# Designing a Minibinder Against a DUF982 Domain Protein

Our target is a DUF982 domain-containing protein from Mesorhizobium, possibly shown as just one of its domains. The binder is a 77-residue minibinder.

Target sequence: MAKRTWFYPEVRLLLGRERINVNSLEQAAQILMSDDWPLHDRTCEHAAEMLVKALLGDVDVVEARRAFEAAAKEARILVR

Starting binder sequence: MSKELSREEKLEKARELMYQLLADLIKMSKEELKKMSASELIEAIRNYEGGSTFDAVMKVLKIVVDVLSELEEEEEQ

The predicted pose of the binder on its target:
Amino acid sequence: MAKRTWFYPEVRLLLGRERINVNSLEQAAQILMSDDWPLHDRTCEHAAEMLVKALLGDVDVVEARRAFEAAAKEARILVR
Amino acid sequence: MSKELSREEKLEKARELMYQLLADLIKMSKEELKKMSASELIEAIRNYEGGSTFDAVMKVLKIVVDVLSELEEEEEQ
Repeated sequence: MAKRTWFYPEVRLLLGRERINVNSLEQAAQILMSDDWPLHDRTCEHAAEMLVKALLGDVDVVEARRAFEAAAKEARILVR
Repeated sequence: MSKELSREEKLEKARELMYQLLADLIKMSKEELKKMSASELIEAIRNYEGGSTFDAVMKVLKIVVDVLSELEEEEEQ
């Protein structure tokens, strides 16, 4: 497991009607796996893979955050 | 009961539990799994269960999240 799992800055989402601040790899994984995640496209699949890689310590948290942010943007839930 | 585990200690414990659960799931030893990259581990799960790469990825994510959630709940007990 990676020793640093925190996102900086947080990724901000509007999931349904809820505003959620995603602060970590673990939280990102929970949200991406939830039934509320609206679009499971290739960008989402890549983000899930990057989250696994980062949780196992094979990729930097920054790279996984970037992939997660891109998936949120494609799903139209990213808030600026 | 001991004092609360630090974040680093929780992550190390979660890593061990994750490898143990995965070893039981796909009938491999923890030593074999710990030598794998994330990509190799995902492929091993996919080969054992027969599904898509994404199915294997989601299985790993669920195991990690469940283990971490269990460790967080132990603090209240």

The structures and the effects on binding described here were all computed; they are a prediction model's reasonable guesses, and none was measured.

## 1. L11M, V57W and M58P

The first design carried three mutations. In the starting binder, L11 on helix 1 packed against the target's M1. On helix 4, V57 lay against target A48 and E49, and M58 against target M33.

With all three applied, binding was predicted to go down, and by a wide margin. The starting binder remained the parent. The model could no longer place any of the three new side chains confidently against the target, so there were no new contacts to read. One plausible contributor is P58, since proline disrupts the middle of a helix, but the three changes were never separated.

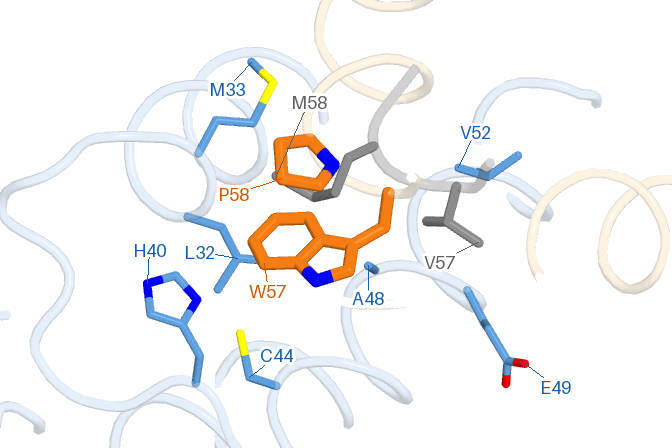
Close-up of V57W and M58P with target residues L32, M33, H40, C44, A48, E49 and V52; the old side chains are gray, the new ones orange and the target's residues blue. Each close-up shows one of several predicted models, with close polar atoms joined by dashes; the text follows the consensus of the predictions, so the two can differ.

## 2. L61V

Next came a single mutation on helix 4. L61 in the parent touched four target residues at once: M33, A48, L51 and V52.

Under L61V, predicted affinity for the target went down sharply, and the parent stayed as it was. V61 still met target M33 and picked up A29, but it lost A48, L51 and V52. Elsewhere, the binder's R7 lost its salt bridge with target E26, and L11 came away from target M1. The likely reason is size: valine is shorter than leucine and probably fills this greasy pocket less well.

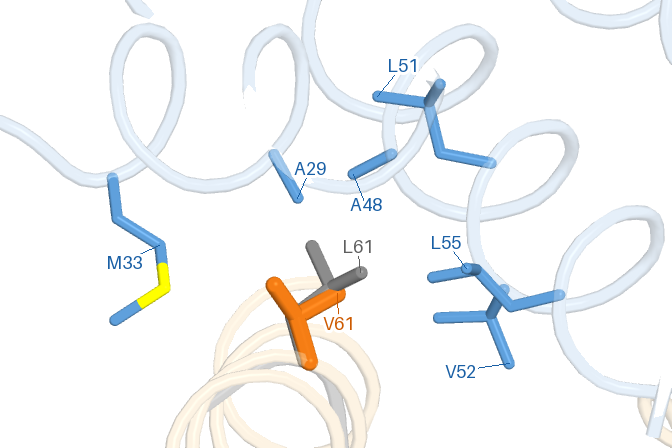
Close-up of L61V with target residues A29, M33, A48, L51, V52 and L55.

## 3. M58S

This design returned to M58, this time alone. In the parent, its long, greasy side chain packed on the target's M33.

Binding was what we examined for the M58S variant, and the predicted result was a clear loss relative to the parent, which was kept. S58 made only marginal contact with target M33. Two other binder residues, L11 and V64, also let go of target M1. Serine is small and polar, so it probably made a poor partner for a methionine.

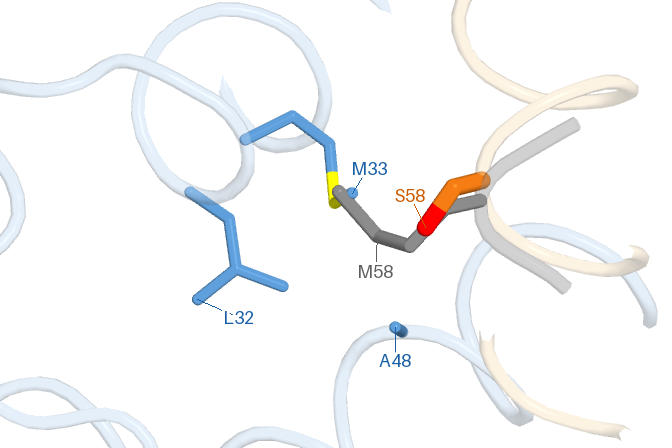
Close-up of M58S with target residues L32, M33 and A48.

## 4. R7E

Here the mutation reversed a charge on helix 1. The parent's R7 looked busy: it hydrogen-bonded to target T5, packed on W6 and formed a salt bridge with E26.

With R7E, the binder appeared in the model to bind the target more tightly, a clear improvement. R7E was carried forward into the new parent.

The contacts alone don't explain this. E7 only grazed target T5 and W6, and the salt bridge was gone. Meanwhile the binder's R15 moved from target M1 to L56 and hydrogen-bonded to the backbone of L55. L11 lost M1, I42 lost V52, and E72 now sat near target E26, a pairing of like charges. One possibility is that a negative charge suits this end of the target, where K3 and R4 are both positive.

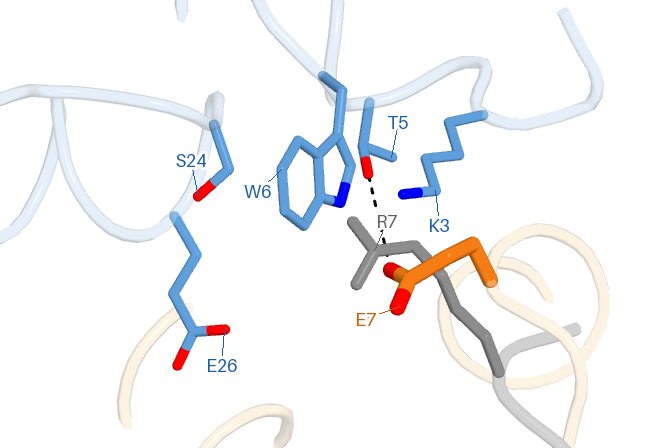
Close-up of R7E with target residues K3, T5, W6, S24 and E26.

## 5. L61I

We went back to position 61, now in the R7E parent. L61 still packed on target M33, A48, L51 and V52.

The model suggested that L61I left affinity for the target far lower than before, so the parent did not change. I61 touched target A29, M33, A48 and V52, but not L51. The binder's R15 lost both its hydrogen bond to the L55 backbone and its packing on L56, and F54 left A48. There were gains too: L11 reached target R4, I42 reached V52 and K62 reached M33. Isoleucine is as greasy as leucine and the same size, so the likely culprit is its different, branched shape.

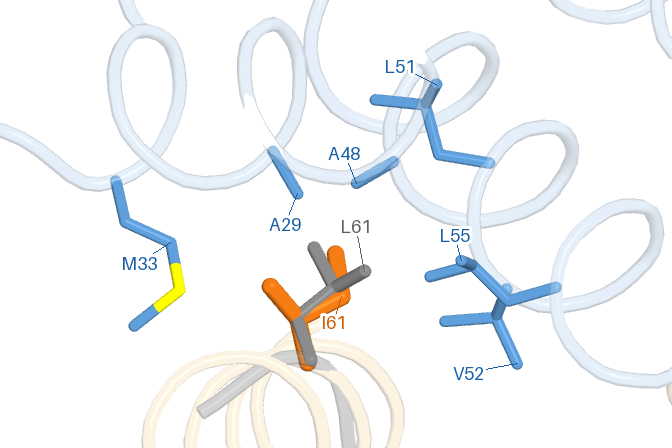
Close-up of L61I with target residues A29, M33, A48, L51, V52 and L55.

## 6. L11I, Y19E and V65L

This design changed two positions on helix 1 and one on helix 4. In the parent, L11 packed on target L55, Y19 only brushed L56, and V65 sat against Q30 and M33.

Due to these three mutations together, the interaction was predicted to be undermined, clearly though not drastically. The parent stood. I11 moved to target R4 and L56, E19 had no lasting contact, and L65 covered E26, A29 and M33. The binder's E7 also packed on R4, T53 on E45 and F54 on H40. Against that, R15 lost its contacts with L55 and L56, and F54 lost A48. Losing R15's anchor may have mattered, but no single mutation can be blamed.

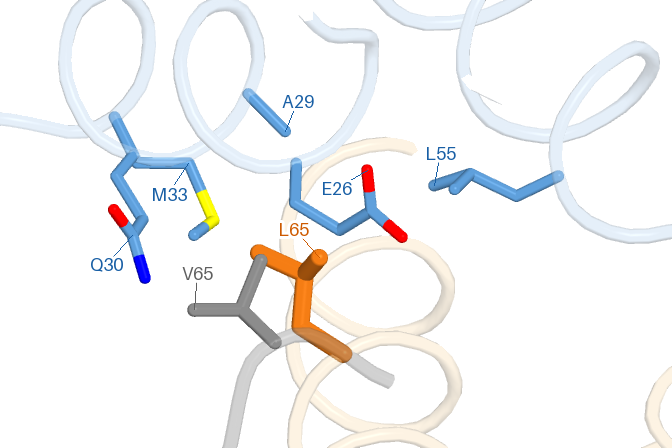
Close-up of V65L with target residues E26, A29, Q30, M33 and L55.

## 7. T53S, F54H and L61I

All three mutations sat on helix 4. The parent's T53 barely met target E49, F54 packed on E45 and A48, and L61 filled its usual place among M33, A48, L51 and V52.

If these mutations were applied, the model expected binding to go down, again by a large amount. The parent was retained. None of the three new side chains had a confident placement. L61I had already been predicted to cost a great deal by itself in this same parent, so it probably accounts for much of the loss. What S53 and H54 added is unknown.

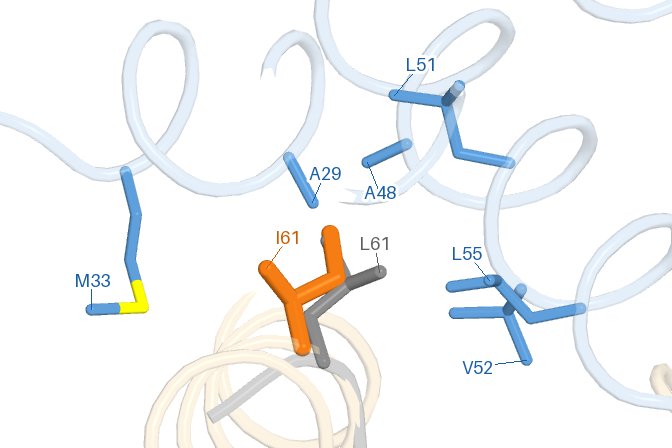
Close-up of L61I with target residues A29, M33, A48, L51, V52 and L55.

## 8. M58V, V65H and L68I

Another helix 4 triple. M58 packed on target L32 and M33, V65 on Q30 and M33, and L68 on E26.

Under these mutations, predicted affinity for the target went down, by a clear but not extreme step, and the parent held. V58 kept target M33 but not L32. H65 gained a hydrogen bond to Q30 yet gave up M33, and I68 hardly met E26. The binder's I42 did regain V52, and E72 was no longer close to E26. Overall, greasy contact around M33 shrank, and one polar bond may not have made up for it. The three effects remain tangled.

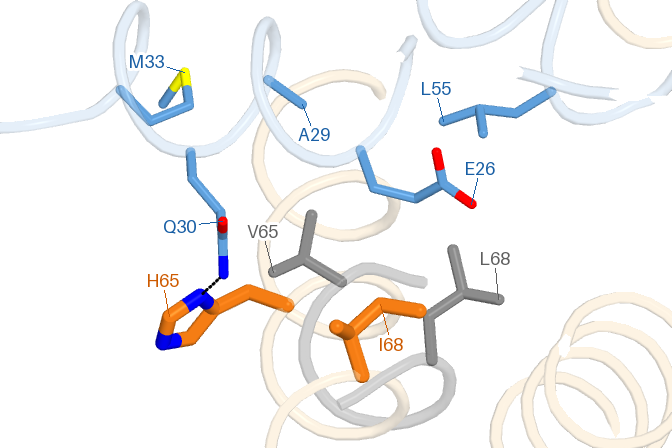
Close-up of V65H and L68I with target residues E26, A29, Q30, M33 and L55.

## 9. I42W

This single mutation fell on helix 3, where the parent's I42 made only slight contact with target V52.

Binding was again the question for the I42W variant, and the predicted result was a large loss relative to the parent, which stayed in place. Yet W42 packed on both E49 and V52 of the target. The binder's R46 formed a salt bridge with E49, and F54 reached H40. But the whole pose shifted: A38 lost its backbone hydrogen bond to target D58, F54 left A48, and R15 switched its hydrogen bond from the backbone of L55 to that of L56. Tryptophan was probably too bulky here, adding local contact while displacing the rest.

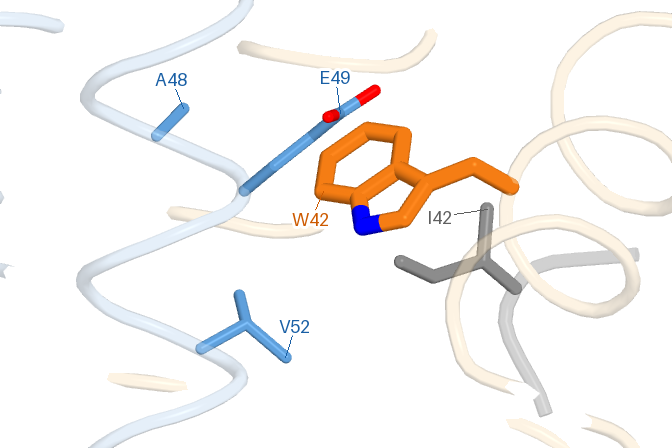
Close-up of I42W with target residues A48, E49 and V52.

## 10. L11M, L61F and L68Q

In the parent, L11 packed on target L55, L61 on M33, A48, L51 and V52, and L68 on E26.

With these three mutations, the binder appeared, by prediction, to bind the target much less tightly. No change was carried forward. M11 moved to target T5, and Q68 stayed on E26. F61 touched A29, L32 and M33 but lost A48, L51 and V52. R15's hydrogen bond to the L55 backbone disappeared, as did the closeness of E72 to E26. Phenylalanine's larger, flat ring may not fit where leucine did, though the other two mutations could have contributed.

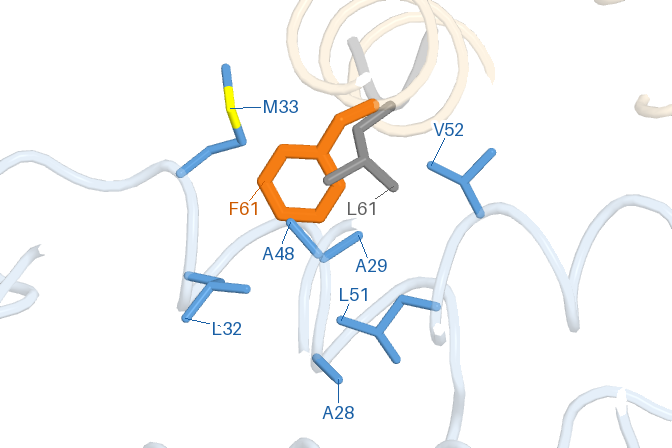
Close-up of L61F with target residues A28, A29, L32, M33, A48, L51 and V52.

## 11. A38V, S39T and L68F

This design paired two neighbors on helix 3 with one position near the end of helix 4. The parent's A38 packed on target K53 and D58 and made a backbone hydrogen bond to D58. S39 barely met K53, and L68 lay against E26.

The model suggested that the trio left affinity for the target higher than before, a clear gain. All three mutations joined R7E in the new parent.

V38 packed on target V52 and K53, giving up D58. T39 hydrogen-bonded to E49, and F68 packed on L55. The binder's E7 now formed a salt bridge with R4, and L11 packed on R4 and L56. Some contacts went: R15 to the L55 backbone, F54 to A48 and V65 to Q30. The added greasy surface at 38 and 68 probably helped, but the three mutations were not tested apart.

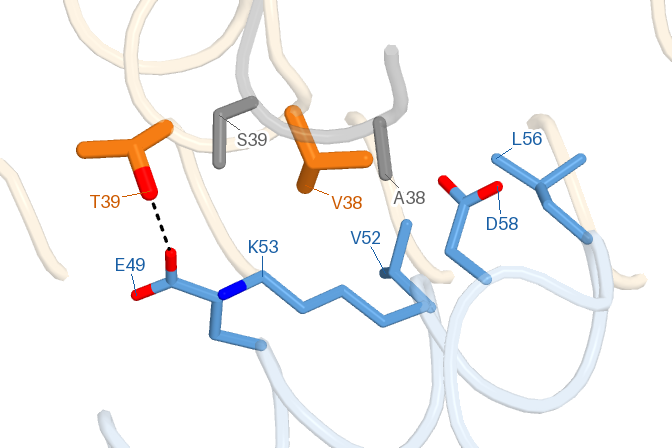
Close-up of A38V and S39T with target residues E49, V52, K53, L56 and D58.

## 12. E72L

The next mutation sat further along helix 4, where E72 had no steady contact with the target.

Due to E72L, the interaction was predicted to be undermined, a clear loss, and the parent was kept. L72 only skimmed target E26, while the binder's F54 gained a backbone hydrogen bond to E45. Nothing in these contacts explains the drop.

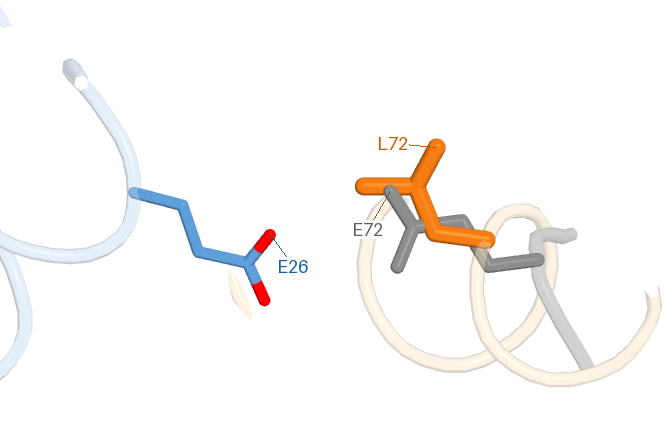
Close-up of E72L with target residue E26.

## 13. K62R

K62, on helix 4, packed on the target's M33 in the parent.

If K62R were applied, predicted binding would stay about flat. The mutation was not carried forward. R62 kept its packing on target M33 and added a hydrogen bond to Q30. Both side chains are long and positively charged, which probably explains why the swap made so little difference.

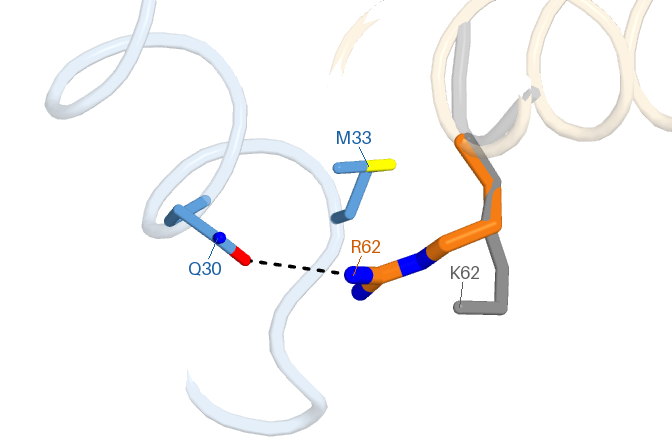
Close-up of K62R with target residues Q30 and M33.

## 14. E7I, R15E and L61R

The parent's E7 formed a salt bridge with target R4. R15 hydrogen-bonded to the backbone of L56, packed on that residue and paired with D58. L61 touched A29, M33, A48, L51 and V52.

Under this triple, predicted affinity for the target went down by a large margin, and the parent was unchanged. No new side chain could be placed with confidence. Charge offers a likely reason: R61 would bring a positive charge to a greasy surface, and E15 a negative one towards D58. Their separate costs are unknown.

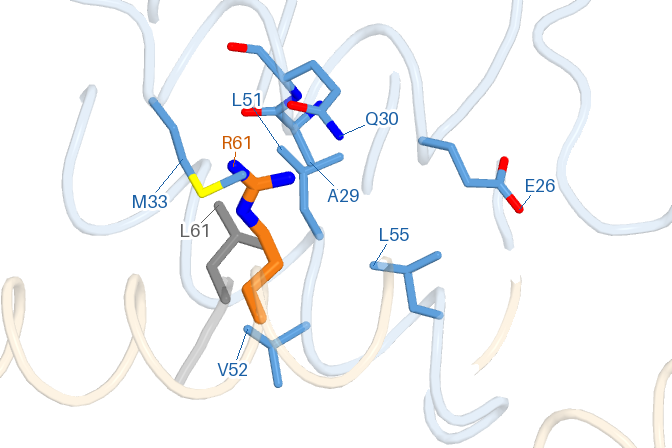
Close-up of L61R, laid onto the earlier design's pose, with target residues E26, A29, Q30, M33, L51, V52 and L55.

## 15. F54Y, L61F and V65T

On helix 4, the parent's F54 packed on target H40, C44 and E45. L61 held its five greasy neighbors, and V65 sat on M33.

Binding was examined for this variant too, and the predicted result was a large loss relative to the parent, which remained. Y54 kept H40 and E45, with a backbone hydrogen bond to E45, but lost C44. F61 kept all of L61's contacts and added L32. T65 only lightly met A29, M33 and L55, while the binder's T39 gained a hydrogen bond to K53. The more polar T65 may have weakened the greasy core, but the contacts don't account for so large a drop.

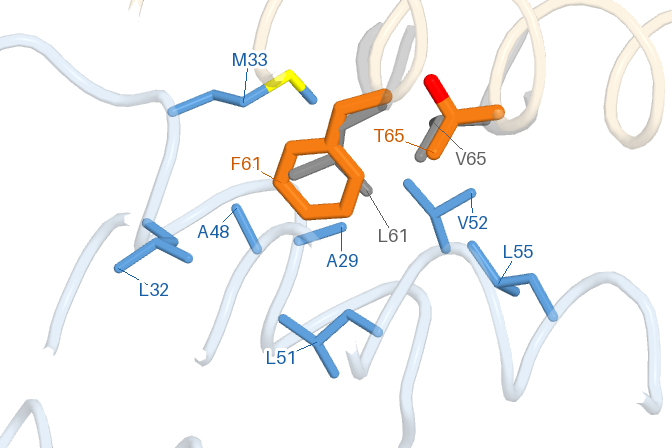
Close-up of L61F and V65T with target residues A29, L32, M33, A48, L51, V52 and L55.

## 16. E7D, V38F and V64Y

In the parent, E7 paired with target R4, V38 packed on V52 and K53, and V64 packed on L55 and L56.

With these mutations, the binder appeared in the model to bind the target far less tightly, and the parent stayed. D7 turned to W6, with packing and a hydrogen bond. F38 spread over E49, V52, K53 and L56 and made a backbone hydrogen bond to D58, while Y64 touched E26 and L55. The pose shifted, however. The binder lost the salt bridges from E7 to R4 and from R15 to D58, along with T39's hydrogen bond to E49. Two larger aromatic rings may have been too bulky, though the mutations can't be judged separately.

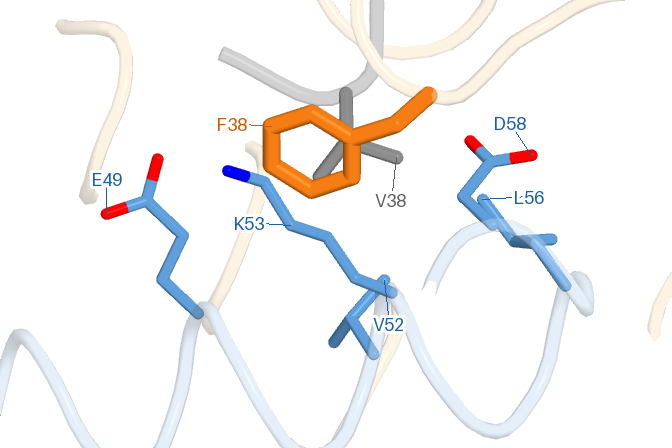
Close-up of V38F with target residues E49, V52, K53, L56 and D58.

## 17. R15K

The parent's R15, on helix 1, hydrogen-bonded to the backbone of target L56, packed on its side chain and formed a salt bridge with D58.

The model suggested that R15K left affinity for the target about where it was, and the parent was not replaced. K15 kept the hydrogen bond and the packing on L56, but not the salt bridge with D58. The binder's E7 also lost its pairing with R4. Lysine's positive charge and long reach probably preserved what mattered most here.

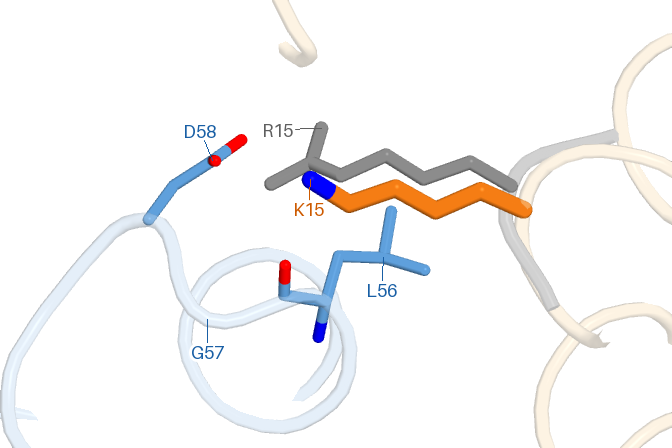
Close-up of R15K with target residues L56, G57 and D58.

The best design overall was therefore the parent from design 11, carrying R7E, A38V, S39T and L68F. It was predicted to bind far better than the starting binder.

Final binder sequence: MSKELSEEEKLEKARELMYQLLADLIKMSKEELKKMSVTELIEAIRNYEGGSTFDAVMKVLKIVVDVFSELEEEEEQ

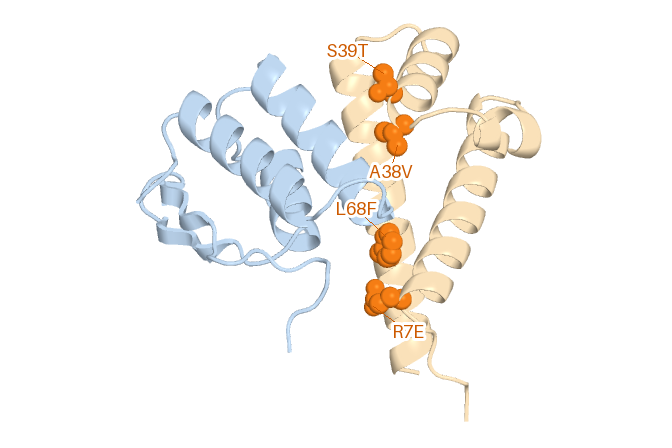
The whole final complex, with the target pale blue, the binder pale orange and the side chains that differ from the start as orange spheres.

## What this target wants from a binder

The predictions favor a greasy helix 4 laid against target A29, M33, A48, L51 and V52, with L61 at its center. Valine and isoleucine there were each costly alone, and phenylalanine and arginine appeared only in losing combinations. M58 should stay long and greasy: serine alone was worse. V65 and F54 are best left alone, though their replacements were tested only in groups.

On helix 1, position 15 wants a long, positive side chain, and arginine and lysine looked equivalent. Glutamate at 7 was favored over arginine, perhaps because of the positive charge nearby, but its salt bridge with target R4 doesn't seem essential.

On helix 3, V38 and T39 were favored together with F68 on helix 4, their shares unresolved. Avoid tryptophan at 42, where added bulk shifted the pose. At 62, lysine or arginine will do. At 72, glutamate was favored over leucine, for reasons the contacts don't show.